Biochemist: The starting design is an 82-residue minibinder against an archaeal biotin carboxyl carrier protein, a subunit of acetyl-CoA carboxylase.

Target: MINHSFENRPGKILQLLVEEGENVERDQLILILEAMKMKNRILAPIKGKITQINVKEGEIVPQDHPLIKIES

Binder: SDSDEEEAQLAEFIYYSKKQLALLLERRRPRLIQELAEARAGRSGSPERIAELERRIPEVEEKMVRLARYIAEYEAELAALQ

Predicted structure:
């Protein structure tokens, strides 16, 4: 599970760049999260399949909110 | 350095945004349209499945519009740096 782990601030899901069921490569850009007026690149930590997306574009999410689950 | 990093980030955002837009345009939306037509014409098309497909198609179309807007914005920002 990839969570919003950017310290101490809620973040806005600016763009969601993958779909459920999609195969992704390690270091592939999977979403852009805006926090503190900065765009944060959220990359796939492993090669795998997107099995769960817990967010929508435009949603503001708190710290530790689950974002995306990748299964290898 | 700082300009090079900014250009690289914009190029990355453009690349993945275009990749996603192409997937939606060339595969996702056409498949949903075909599935809806088949559900409306076939015995296996339940009202619940038809309603789901009718909801999903506009959602995909709205995302395609957002992606196109972001791409245009990123390309303008990249051009301004060059």
């Amino acid at each position: 599970m990839i969570n919003h782990s950017f310290e101490n601030r809620p973040g806005k899901i600016l763009q969601l760049l993958v779909e459920e069921g999609e195969n992704v490569e390690r270091d592939q850009l999977i979403l852009i999260l805006e926090a503190m007026k900065m765009k944060n690149r959220i990359l796939a930590p492993i090669k795998g399949k997107i099995t769960q997306i817990n967010v929508k574009e435009g949603e503001i999410v708190p710290q530790d909110h689950p974002l995306i689950k990748i299964e290898s | 350095s700082d300009s090079d990093e900014e250009e690289a980030q914009l190029a990355e955002f453009i690349y993945y945004s275009k990749k996603q837009l192409a997937l939606l345009l060339e595969r996702r939306r056409p498949r949903l349209i075909q599935e809806l037509a088949e559900a409306r014409a076939g015995r296996s098309g339940s009202p619940e499945r038809i309603a789901e497909l009718e909801r999903r198609i506009p959602e995909v179309e709205e995302k395609m519009v957002r992606l196109a807007r972001y791409i245009a914005e990123y390309e303008a920002e990249l051009a301004a740096l060059q």

How does it sit?

Structural biologist: All structures and outcomes here are computed predictions, with no binding measured. On the binder's first helix, E12, F13 and Y16 gather around target L29, with E12 also pairing with target R41. Binder S17 hydrogen-bonds to target Q15, while K19, Q20 and R28 reach the target's acidic E19 and E22. On the second helix, K63 and R66 pair with target E57, and Y70 and Y74 lie against target Q15.

Biochemist: How does Q20->L/Y70->F affect recognition of the target?

Structural biologist: Predicted recognition improves, and this mutant becomes the template. L20 gives up glutamine's hydrogen bond to target E19 but touches target V18 as well as L17. F70 stays against target Q15, losing tyrosine's packing and backbone hydrogen bond with target L14. Nonpolar contact may be worth more here than those bonds, though neither swap can be credited separately.

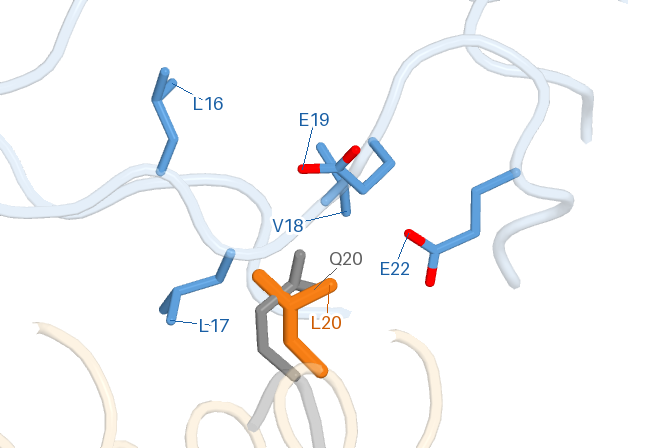
Q20->L near target L17, V18 and E19, with the old side chain gray, the new one orange and target residues blue. Here and below, any dashes link polar atoms that lie close in one sampled model; only those that persist from model to model count as bonds in the text.

Biochemist: F70->L: good idea or bad idea for binding?

Structural biologist: Bad idea; predicted binding drops sharply. Leucine only grazes target Q15, binder S17 loses its hydrogen bond to that residue, and binder F13 leaves target R41. The flat ring probably covers Q15 in a way the smaller, branched chain cannot.

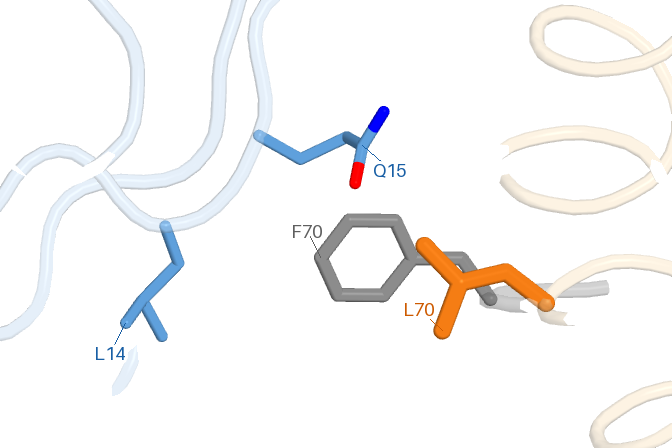
F70->L beside target L14 and Q15.

Biochemist: Evaluate the effect of E12->P/S17->A on affinity.

Structural biologist: Predicted affinity falls greatly, and the binder cannot be placed reliably. The swaps remove the charge that pairs with target R41 and the hydroxyl that bonds to target Q15. Proline may also disturb the first helix.

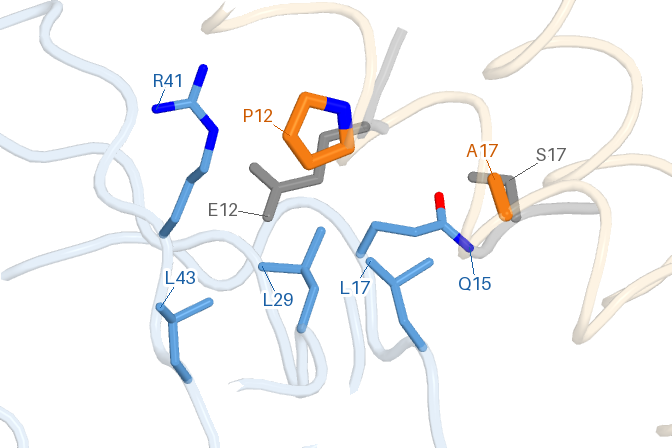
E12->P/S17->A with target Q15, L29 and R41.

Biochemist: Would the L23->Y/F70->Y mutant lose its grip?

Structural biologist: Yes, its modelled grip loosens greatly. Y23 rests against target E22 as leucine does, while Y70 keeps target Q15 and adds a hydrogen bond to target E57. Binder K63 abandons target E57 and the L16 backbone for target E19. That rearrangement may be the cost.

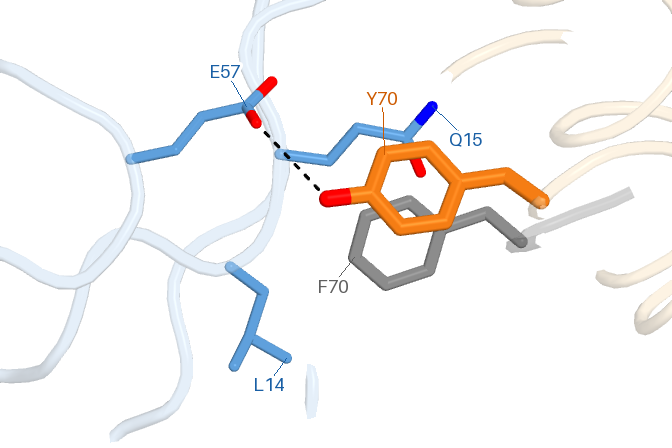
F70->Y with target L14, Q15 and E57.

Biochemist: What does Q9->E/L20->Y do to recognition?

Structural biologist: Predicted recognition suffers badly, with no dependable placement. In the template, Q9 only brushes target K39 and R41, whereas L20 nestles against target L17 and V18. Tyrosine could be too bulky there, but its effect is not isolated.

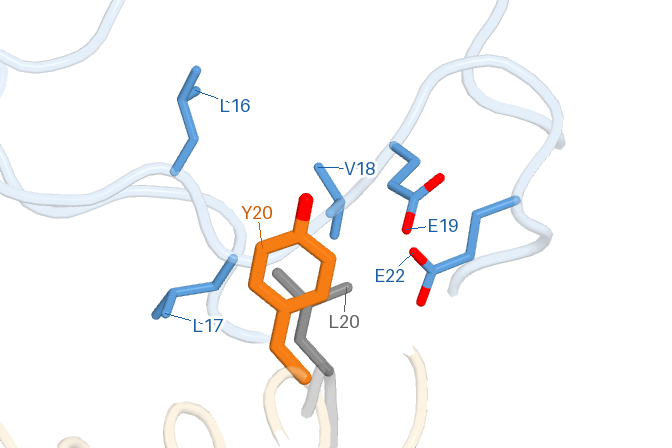
L20->Y near target L17, V18 and E19.

Biochemist: Is L23->R a good or bad idea?

Structural biologist: Good idea; predicted affinity rises, and this becomes the template. Arginine preserves the contact with target E22 and adds a salt bridge to target E19, which now touches binder L20 in place of L24. A long, positive side chain seems well matched to this acidic patch.

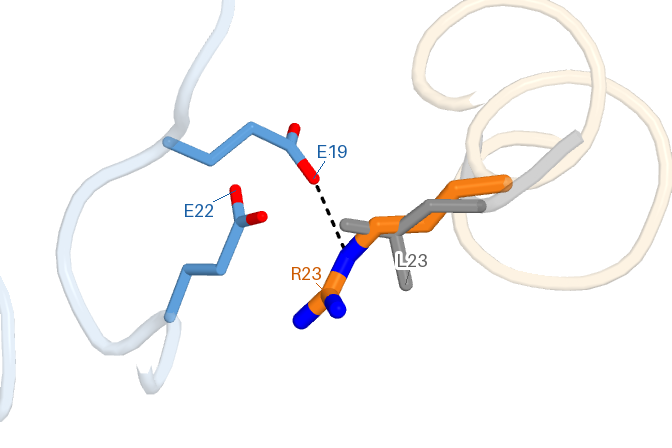
L23->R beside target E19 and E22.

Biochemist: Assess the effect of L20->E on affinity.

Structural biologist: Computed affinity decreases steeply, and the binding arrangement becomes uncertain. Leucine lies against target L17 and E19, so glutamate would probably bring a negative charge up to both a greasy side chain and another acid.

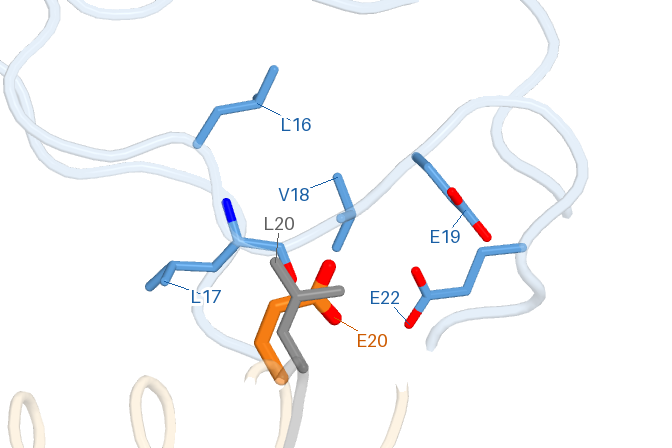
L20->E near target L17, E19 and E22.

Biochemist: Would L20->D/R66->L loosen the grip?

Structural biologist: Yes, the predicted grip is far weaker, and the binder sits differently. D20 leaves target L17 and E19 for L29 and a salt bridge with R41. L66 lacks arginine's pairing with target E57 and merely skims Q15. Both template contacts are gone, and the new bridge apparently cannot compensate.

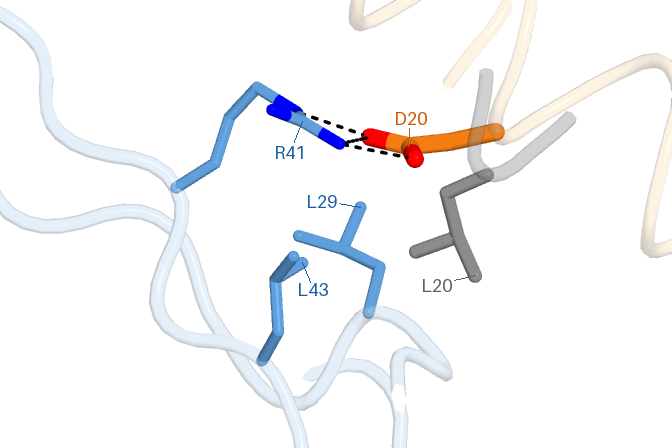
L20->D with target L29, R41 and L43, the old binder laid onto the new pose.

Biochemist: Help me understand how F13->L/F70->M affects recognition.

Structural biologist: Recognition is predicted to suffer. L13 retains target L29 and I32 but no longer reaches K39 and R41, and M70 hardly meets target Q15. Both rings seem to provide coverage that new contacts from binder Q9 and K19 do not replace.

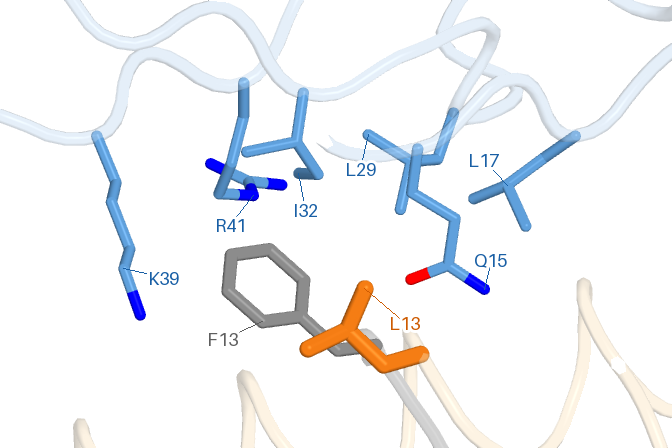
F13->L among target L29, I32, K39 and R41.

Biochemist: K19->R: good or bad for binding?

Structural biologist: Neither, really. Predicted binding holds steady, so the template keeps lysine. Where K19 just brushes target Q28, arginine forms a salt bridge with target E22, while binder E12 loses its packing against target R41. An extra salt bridge need not bring a net gain.

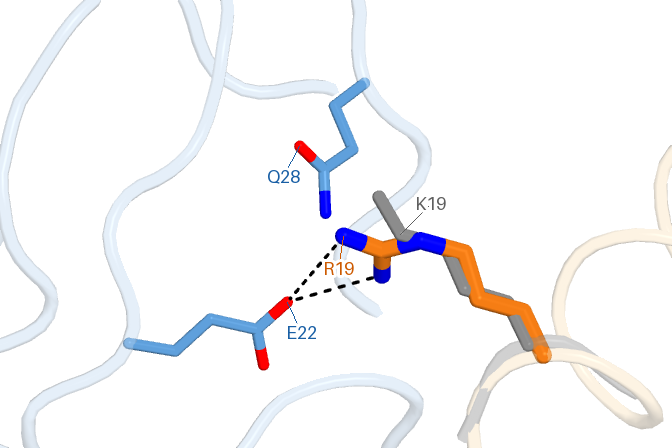
K19->R with target E22 and Q28.

Biochemist: Evaluate F13->S/L20->E for affinity.

Structural biologist: Expected affinity decreases greatly, and the binder shifts. S13 trades the ring's broad packing for a hydrogen bond to the target's K39 backbone, E20 moves to target L29, and binder S17 loses target Q15. L20->E is already very damaging alone, so serine's share is unclear.

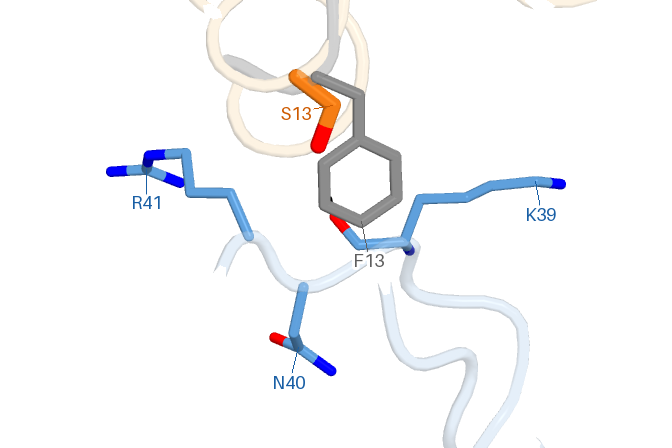
F13->S with target K39, N40 and R41, the old binder laid onto the new pose.

Biochemist: If F70->M/E77->W were made, would it lose grip?

Structural biologist: Yes, the modelled grip loosens greatly. M70 still meets target Q15, but binder S17 loses its bond there, as it does with leucine at 70, and binder E12 and F13 lose some packing. W77 finds no lasting partner, where glutamate grazes target K39. Losing the ring at 70 may contribute.

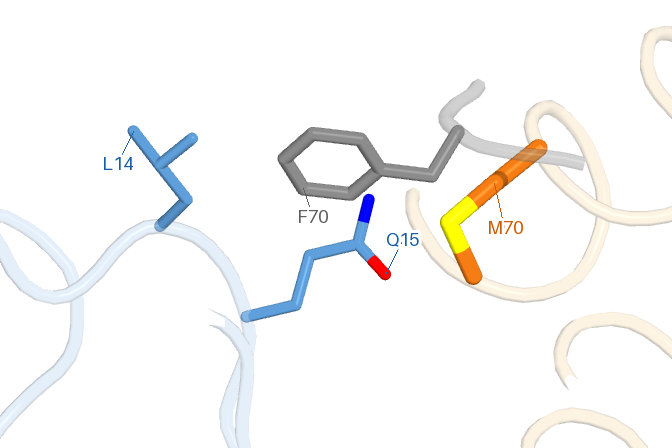
F70->M beside target L14 and Q15.

Biochemist: How does recognition respond to L24->I/R28->T?

Structural biologist: Predicted recognition improves, and the template takes both swaps. Position 24 stays at the fringe of target E19. T28 replaces arginine's salt bridge to that glutamate with a hydrogen bond and direct packing. A short polar side chain may fit more snugly, although isoleucine could also contribute.

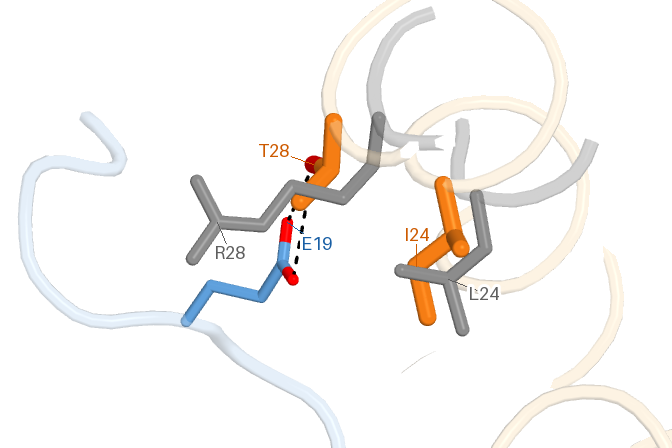
L24->I/R28->T beside target E19.

Biochemist: Good idea or bad idea: K19->R/K63->Y?

Structural biologist: Bad idea; computed binding drops sharply. R19 again pairs with target E22. Y63 hydrogen-bonds to target E57 and the L16 backbone but lacks lysine's salt bridge, and binder F13 loses target R41. Since K19->R alone is neutral on the earlier template, the lost charge at 63 is the likelier cause.

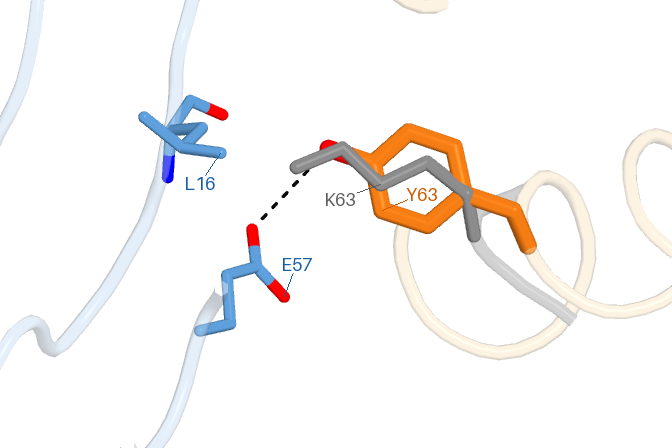
K63->Y with target L16 and E57.

Biochemist: Assess Y16->A/S44->G for affinity.

Structural biologist: There is no discernible effect on predicted affinity, and the template stays. A16 touches target L17 in place of tyrosine's contacts with target Q28 and L29. Binder position 44, in a loop, has no steady contact either way. The ring at 16 appears dispensable despite lying in the interface.

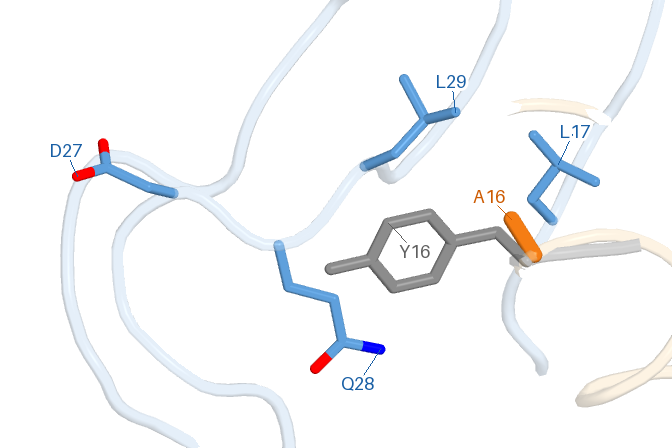
Y16->A among target L17, Q28 and L29.

Biochemist: Would L20->R/F70->Y weaken the grip?

Structural biologist: Yes, the predicted grip loosens greatly. R20 keeps target L17 and E19, adding V18 and a salt bridge to E19. Y70 keeps target Q15 and bonds to the L14 backbone. These contacts do not explain the loss, though both positions turn more polar, as in the starting design.

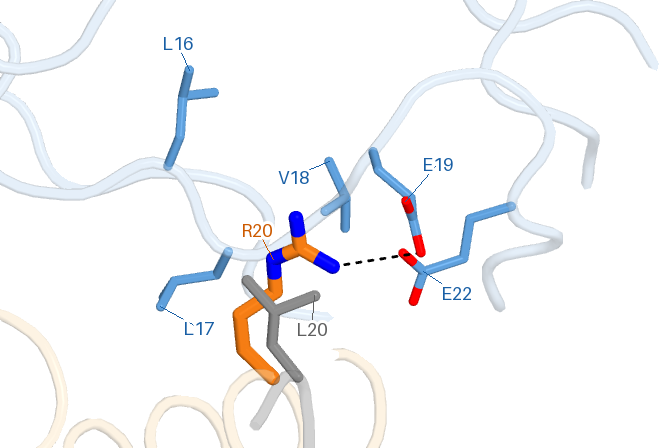
L20->R near target L17, V18 and E19.

Biochemist: What happens to recognition with F13->Y/F70->L?

Structural biologist: Modelled recognition suffers. Y13 holds target L29 and I32 but loses K39 and R41, while L70 still meets target Q15. F70->L alone is very costly on an earlier template, so tyrosine cannot be assigned the blame.

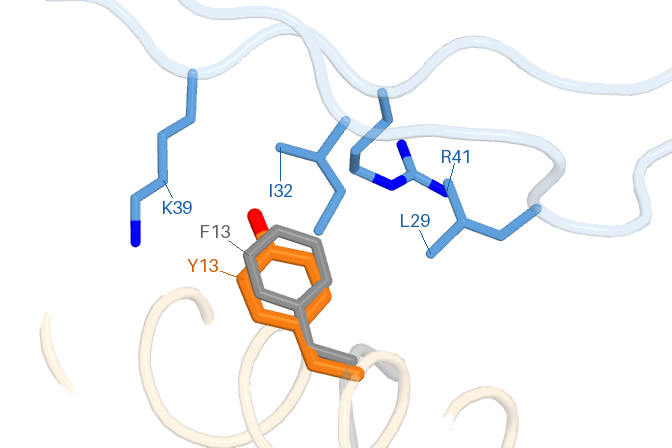
F13->Y among target L29, I32, K39 and R41.

Biochemist: Is L20->I/F70->L good or bad for binding?

Structural biologist: Bad; predicted binding falls steeply, leaving no trustworthy placement. Isoleucine branches nearer the backbone and might fit target L17 and E19 less well, but removing the ring from target Q15 could be enough by itself.

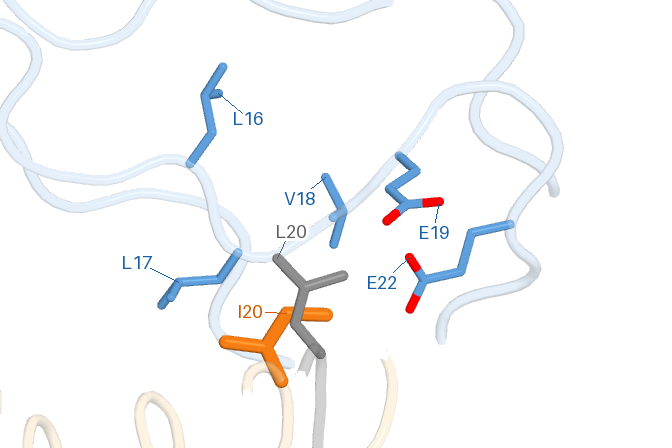
L20->I near target L17, V18 and E19.

Biochemist: Evaluate the effect of I24->F/L67->F on affinity.

Structural biologist: Computed affinity decreases greatly, and no reliable arrangement emerges. In the template, I24 only skims target E19, and L67 target Q15 and L17. Light contact need not mean spare room: the rings may crowd the interface or disturb the binder's own helices.

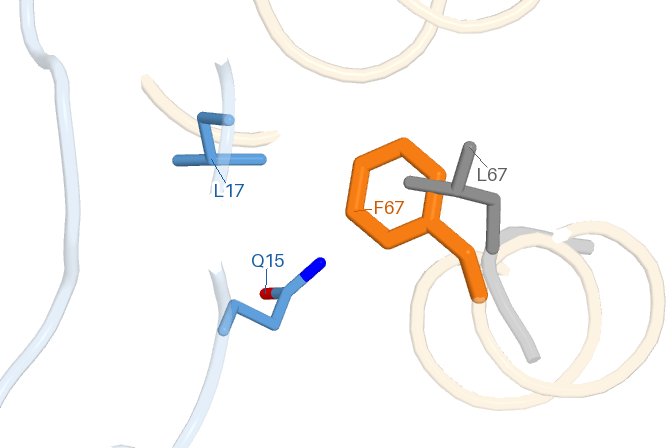
L67->F with target Q15 and L17, the mutant laid onto the earlier design's pose.

Biochemist: Which design comes out best overall?

Structural biologist: The template carrying Q20->L/L23->R/L24->I/R28->T/Y70->F. It is predicted to bind far better than the start, with a confidently modelled interface.

Its sequence: SDSDEEEAQLAEFIYYSKKLLARILERTRPRLIQELAEARAGRSGSPERIAELERRIPEVEEKMVRLARFIAEYEAELAALQ

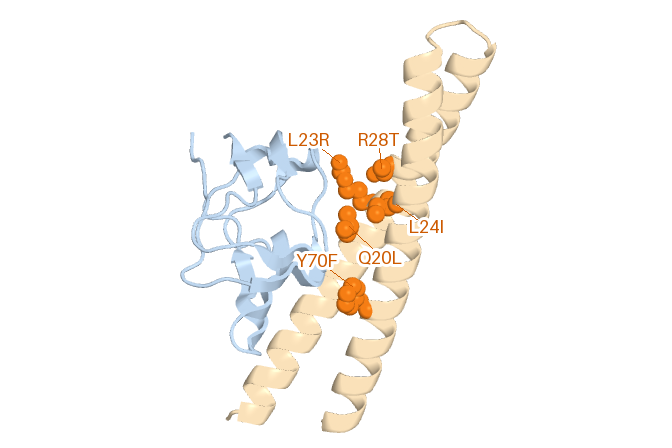
The final complex, with the target pale blue, the binder pale orange and side chains that differ from the start as orange spheres.

Biochemist: What does this target want from a binder?

Structural biologist: The predictions favor nonpolar contacts bordered by polar and charged partners. Binder L20 suits target L17, F70 covers target Q15, and F13 spans target L29, I32, K39 and R41. The target's acidic E19 and E22 favor arginine at 23, with T28, introduced alongside I24, also bonding to E19. The best design keeps positive K63 and R66 at target E57, negative E12 at target R41, and hydrogen bonds from S17 and Y74 to target Q15, though none of these is tested alone.

The predictions argue most directly against an acid at 20 and against trading the ring at 70 for leucine. Paired swaps also caution against tyrosine or arginine at 20, proline at 12, losing the charge at 63, and bulky rings at 24 and 67. Binder positions 16 and 19 appear more forgiving.